Biochemist: This site on the bacterial regulatory protein RecX mixes greasy and aromatic side chains with charged ones, across helices and loops. A binder has to cover the nonpolar surface without burying charges that have no partner.

The target sequence is MKIMDSFSNNTKKIGPPLNMAIKYLAYQPRTVYEIQEYLKKKGISEDFIKKIIEILLEKKYLDDRYFAKFFIETKAKHKPKSKFAFRYELKKKGINPSIIDAVLTHYDDQDLALKSVRPKIKTWHRLDNKTFKKKMMNFLRYRGFNYDICLATLTHFIESRD

The starting nanobody is QVQLQESGGGLVQAGGSLRLSCAASGSISRMSETGWYRQAPGKEREFVAAIILRWKLEYADSVKGRFTISRDNAKNTVYLQMNSLKPEDTAVYYCAVQRLLDESSGYWGQGTQVTVSS

Structural biologist: Every structure and binding effect here is a model's prediction, and none is a measurement. Numbering runs sequentially along each chain, without an antibody scheme. Each design is compared with the parent sequence, meaning the best one so far.

Biochemist: What happens with S32D + L53S?

Structural biologist: Computed binding goes down. In the parent, Ser32 of CDR1 hydrogen-bonds to target Tyr61, while Leu53 of CDR2 rests against that ring and target Leu25. Adding charge and removing a greasy side chain could both disturb this patch, but the design has no reliable pose to check.

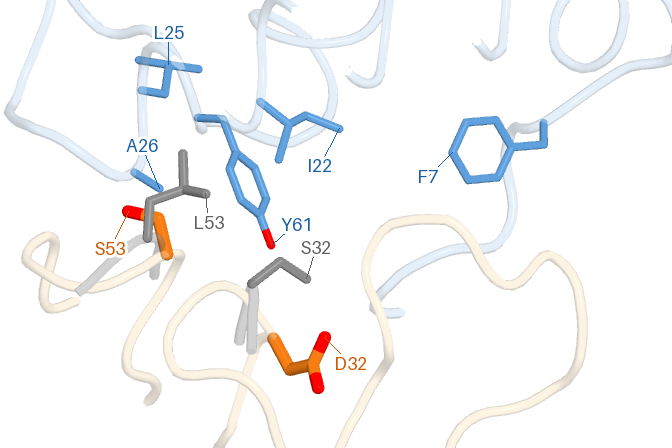
S32D + L53S near target Leu25 and Tyr61, with old side chains gray, new ones orange and target residues blue. Here and below, any dashes link polar atoms that lie close in one sampled model; the text counts only contacts that most of the models share.

Biochemist: And I52Y + L100Y?

Structural biologist: It ranks lower. Binder Ile52 lies against target Tyr61, and Leu100 of CDR3 against target Ile22. Tyrosine may be too bulky at either spot, though the placement becomes too uncertain to tell.

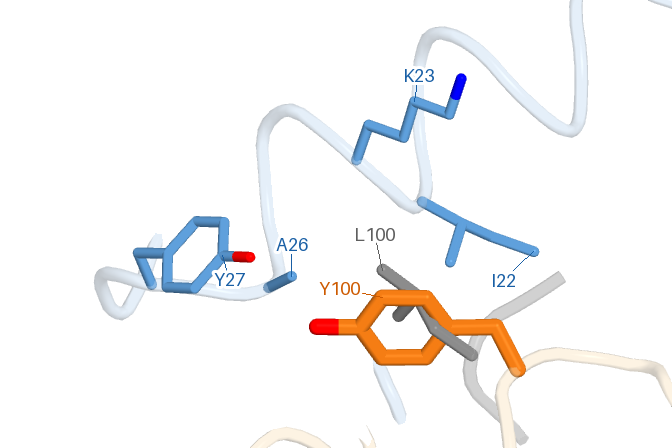
L100Y near target Ile22, Ala26 and Tyr27.

Biochemist: How about L57F + L101I?

Structural biologist: Computed binding is about level, so the parent stays. Binder residue 57 loses its backbone hydrogen bond to target Tyr66, and Ile101 only grazes target Asn19, where leucine packs. New hydrogen bonds from binder Glu33 and Trp55 may offset these and other losses.

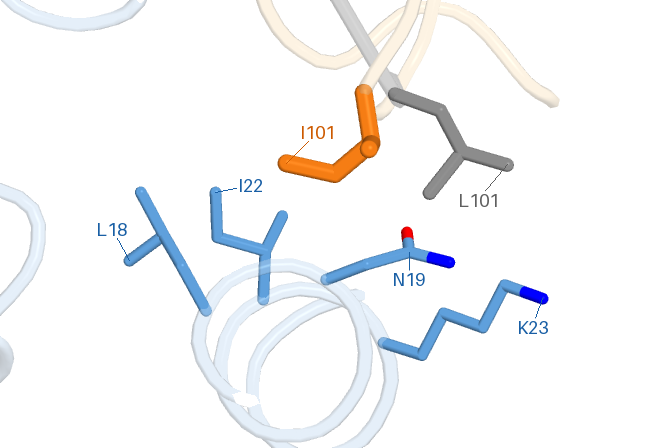
L101I near target Leu18, Asn19 and Ile22.

Biochemist: What does L100M + D102W do?

Structural biologist: The prediction is essentially unchanged, and neither edit is kept. The pose shifts, and Trp102 of CDR3 settles on target Gly15 and Asn19, whereas the aspartate only brushes target Phe7. However, Met100 gives up leucine's contact with target Ile22, and binder Gln98 leaves Phe7. The gains and losses may cancel.

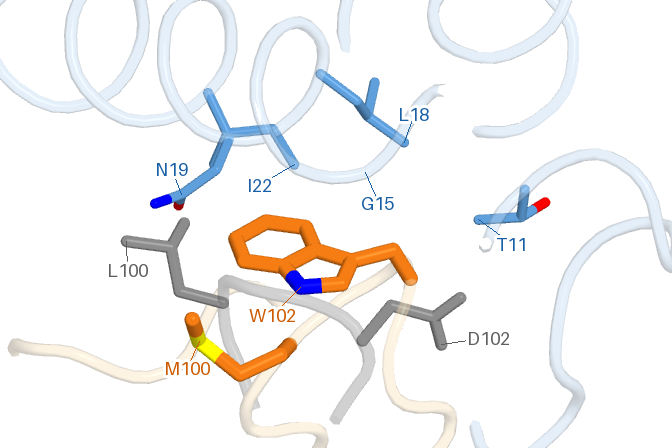
L100M + D102W near target Gly15, Asn19 and Ile22, with the old binder laid onto the new pose.

Biochemist: What about R99N + L101V?

Structural biologist: That comes out behind in the prediction, with no dependable pose. Binder Arg99 has no lasting target contact to lose, and Leu101 sits against target Asn19. Shorter reach or an altered CDR3 shape might matter, but the contacts don't settle it.

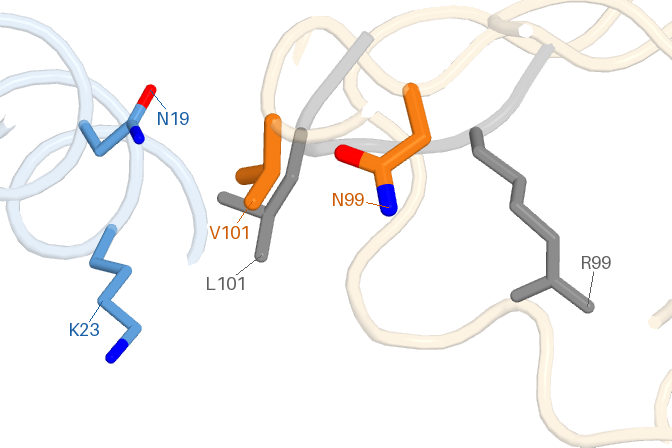
R99N + L101V near target Asn19 and Lys23.

Biochemist: And A50M + K56W?

Structural biologist: The modelled interaction gets weaker, and the placement is uncertain. In the parent's CDR2, Ala50 makes no steady contact, while Lys56 forms a salt bridge with target Asp63 and a hydrogen bond to the backbone of target Lys60. Tryptophan cannot replace that charged amine, and methionine may add crowding.

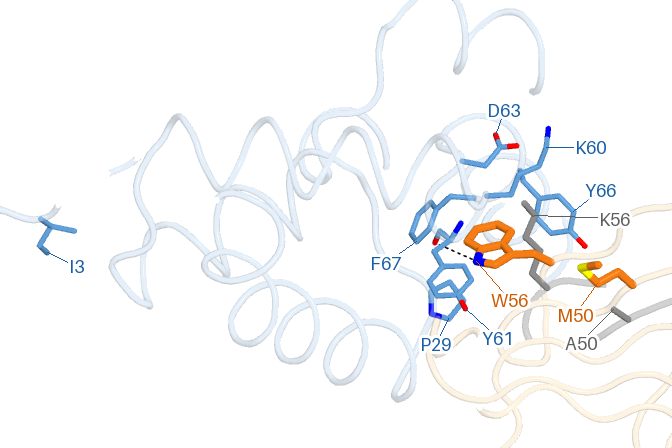
A50M + K56W near target Ile3, Lys60, Asp63 and Tyr66.

Biochemist: What does I52E do alone?

Structural biologist: It is inferior by the score, and no convincing pose emerges. Binder Ile52 offers a nonpolar surface to target Tyr61. A carboxylate there would probably shed water with little in return, so I infer that the position prefers a hydrophobic side chain.

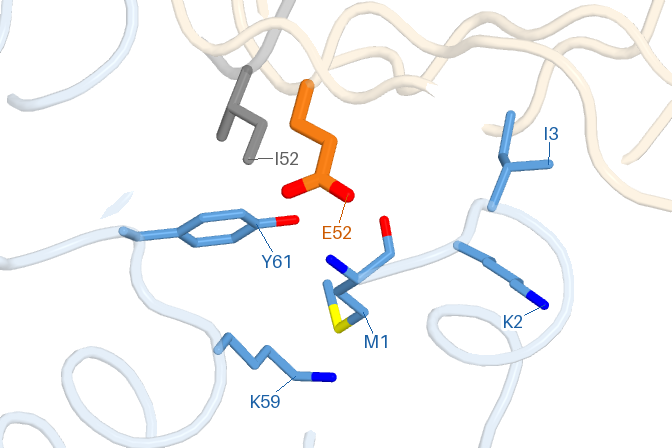
I52E near target Ile3, Lys59 and Tyr61.

Biochemist: How does L57F + E58Y fare?

Structural biologist: Computed binding goes up sharply, and this becomes the parent sequence. Binder Glu58 has no steady partner, but Tyr58 lies against target Met1, Lys60 and Tyr66 and hydrogen-bonds to target Asp63. A ring with a hydroxyl suits that mixed surface, and an acid near Asp63 is gone. Phe57 retains the backbone bond to Tyr66, so I suspect Tyr58 contributes more, although neither edit appears alone.

The pose also shifts. Binder Ala50 reaches target Ile3 and Trp55 reaches target Phe67, while Lys56 loses its salt bridge and gains a bond to the backbone of target Tyr61.

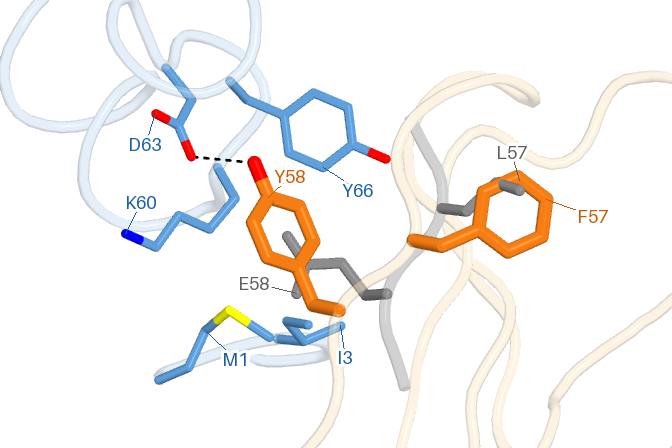
L57F + E58Y near target Met1, Lys60, Asp63 and Tyr66.

Biochemist: What about D102W by itself?

Structural biologist: It ranks higher and is carried forward. Neither aspartate nor tryptophan holds a steady target contact at this CDR3 position in this comparison, so the contacts don't explain the gain.

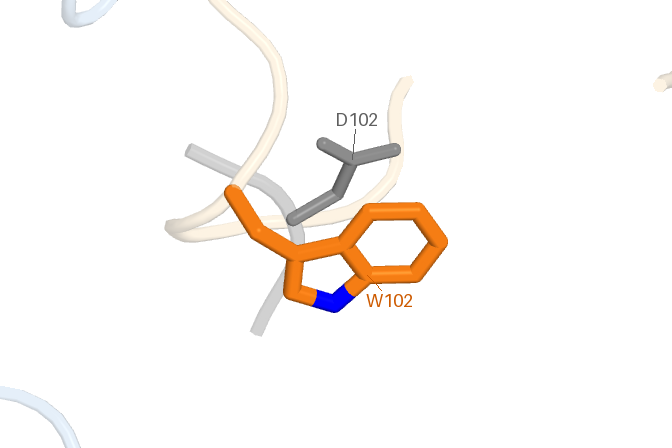
D102W, with no target residue close enough to be drawn.

Biochemist: And S32G + I52Y?

Structural biologist: It falls far behind in the prediction and has no reliable pose. Glycine removes the hydroxyl that binder Ser32 offers target Tyr61. Tyrosine must also fit where binder Ile52 now touches both target Ile3 and Tyr61. Both designs containing I52Y rank lower, which suggests limited room, though each carries another edit.

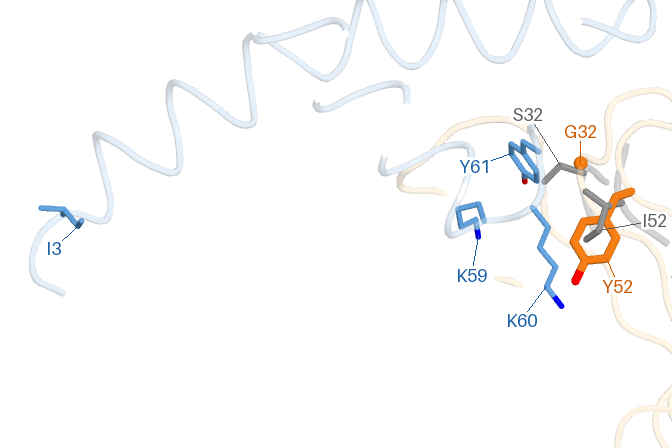
S32G + I52Y near target Ile3, Lys60 and Tyr61.

Biochemist: What comes of W55F + L100I?

Structural biologist: Computed binding goes down. Trp55 of CDR2 spans target Pro29, Tyr66, Phe67 and Phe70. The smaller Phe55 lies along target Ala26 to Pro29 instead, gaining a backbone bond to Tyr66 but losing the aromatic packing. Binder Ile100 makes only glancing contacts, whereas leucine sits against target Phe7, Ile22 and Tyr61. Either loss could be responsible.

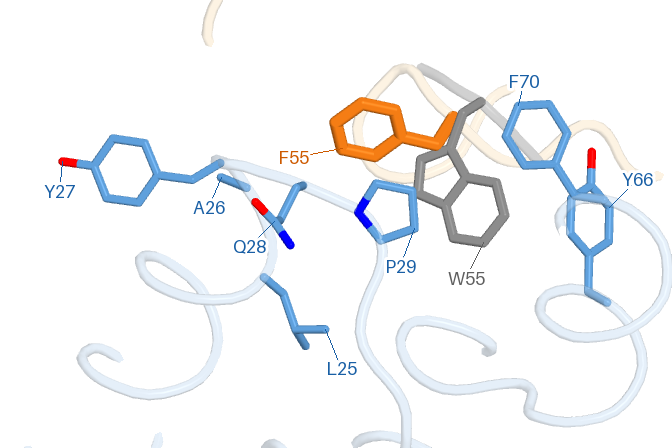
W55F near target Ala26, Pro29, Tyr66 and Phe70.

Biochemist: How about E33V + K56R?

Structural biologist: The modelled interaction gets much weaker. Glu33 of CDR1 forms a salt bridge with target Lys59 and hydrogen-bonds to target Tyr61 and the backbone of target Met4. Valine touches target Ile3 and Tyr61 but can make none of those bonds. Binder Arg56 preserves lysine's bond to the Tyr61 backbone, so the missing glutamate is the likelier cause, though other contacts slip too.

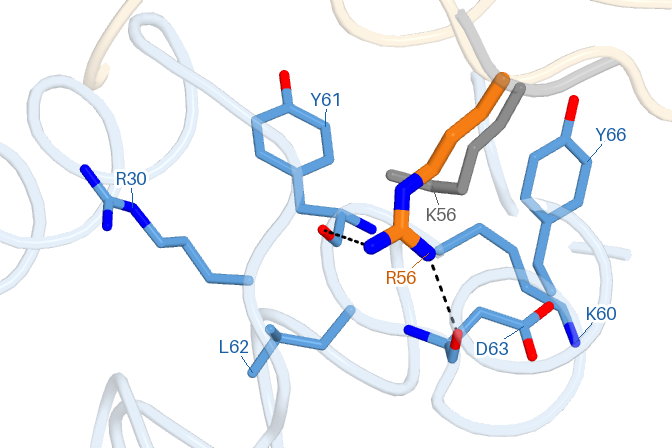
K56R near target Tyr61, Leu62 and Tyr66.

Biochemist: And S32D + S104A?

Structural biologist: It ranks far lower. Binder Asp32 still touches target Tyr61, but the serine's hydrogen bond to it disappears, as does that of neighboring Glu33. Position 104 in CDR3 only skims the target with either side chain. I suspect that adjacent acids disrupt the bonding around Tyr61, but the edits aren't separated.

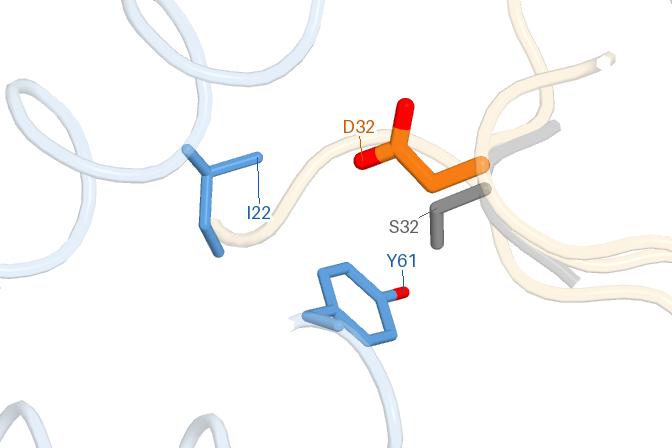
S32D near target Ile22 and Tyr61.

Biochemist: What happens with L101G + G106P?

Structural biologist: It is superior by the score and becomes the parent sequence. Gly101 gives up leucine's packing on target Asn19, but binder Trp102 gains a backbone hydrogen bond to that residue. Pro106 rests on target Met4, where glycine has no steady contact. Flexibility at one point in CDR3 and rigidity at another may seat the loop better, though the credit belongs to the pair.

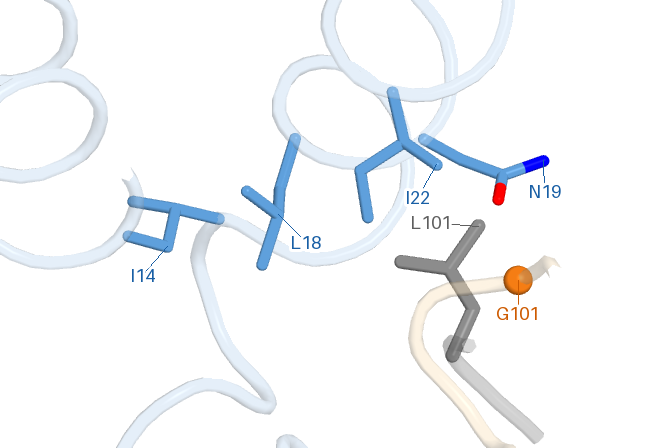
L101G near target Leu18, Asn19 and Ile22.

Biochemist: What about T34Y + P106Y?

Structural biologist: It comes out behind in the prediction. Binder Tyr106 only grazes target Met4, and Tyr34 in CDR1 loses even threonine's faint contact with it. Binder Glu33 also loses its hold on Met4 and its salt bridge to target Lys59. The larger rings may unsettle this region.

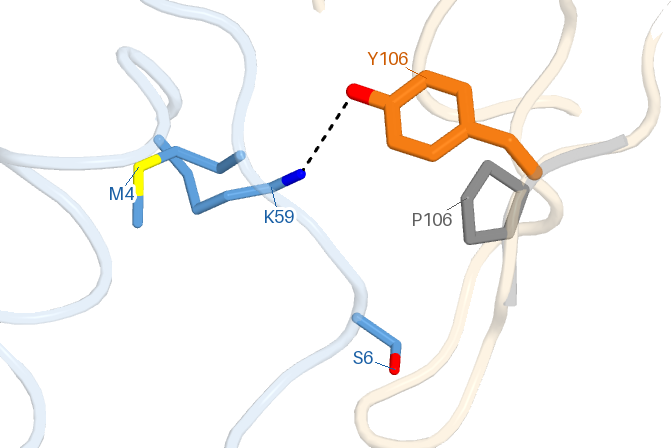
P106Y near target Met4, Ser6 and Lys59.

Biochemist: And W55L?

Structural biologist: Computed binding goes down. Leucine keeps contact with target Pro29 and makes a backbone bond to target Tyr66, but loses tryptophan's packing against Tyr66, Phe67 and Phe70. With just one edit, the comparison suggests that hydrophobicity is not enough here and that the indole's broad face matters.

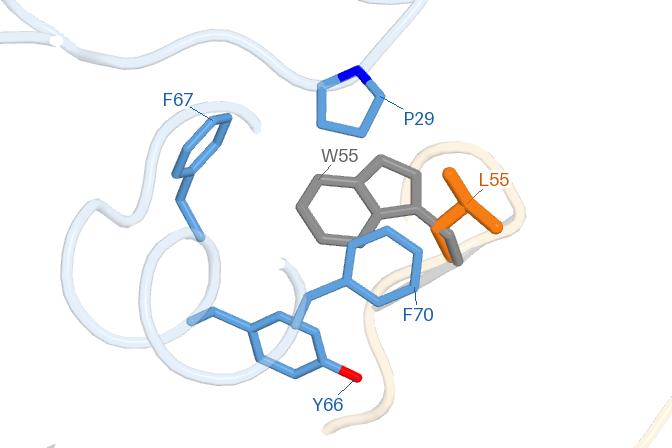
W55L near target Pro29, Tyr66, Phe67 and Phe70.

Biochemist: How does W55V + Q98Y fare?

Structural biologist: The modelled interaction gets far weaker, with no trustworthy pose. Valine probably covers little of the aromatic cluster that binder Trp55 spans. Tyrosine also replaces Gln98 of CDR3, which now hydrogen-bonds to target Lys59, so both edits may contribute.

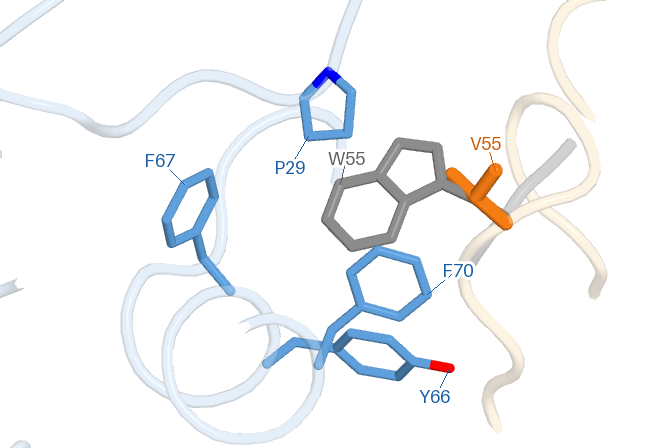
W55V near target Pro29, Tyr66, Phe67 and Phe70, with the variant laid onto the earlier design's pose.

Biochemist: Which design is best overall?

Structural biologist: The one carrying L57F + E58Y + L101G + D102W + G106P. It ranks far higher than the start, and its interface is predicted with confidence. In this model, binder Trp102 lies across target Thr11, Lys12, Gly15, Leu18 and Asn19.

Its sequence is QVQLQESGGGLVQAGGSLRLSCAASGSISRMSETGWYRQAPGKEREFVAAIILRWKFYYADSVKGRFTISRDNAKNTVYLQMNSLKPEDTAVYYCAVQRLGWESSPYWGQGTQVTVSS

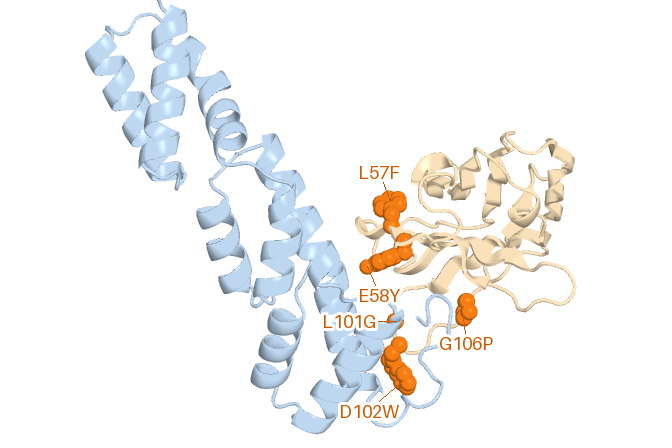
The whole final complex, with the target pale blue, the binder pale orange and side chains that differ from the start as orange spheres.

Biochemist: So what does this target want from a binder?

Structural biologist: In CDR2, the predictions favor tryptophan at 55 against the target's aromatic cluster, and tyrosine at 58, alongside Phe57, to combine packing with a hydrogen bond to target Asp63. Around target Tyr61, they favor nonpolar Ile52 and Leu53, the small hydroxyl of Ser32, and Lys56 reaching the backbone. Binder Glu33 and Gln98 supply polar partners for target Lys59.

In CDR3, they favor Leu100 against target Ile22, tryptophan at 102, and Gly101 together with Pro106. That proline joins framework Tyr37 and Trp108 on target Met4, while framework Phe47 covers target Met1 and Ile3.

The predictions argue most directly against glutamate at 52 and leucine at 55. From paired edits, they more tentatively discourage other small replacements for Trp55, an acid at 32, removing the acid at 33, and bulky rings at 34, 52 or 106.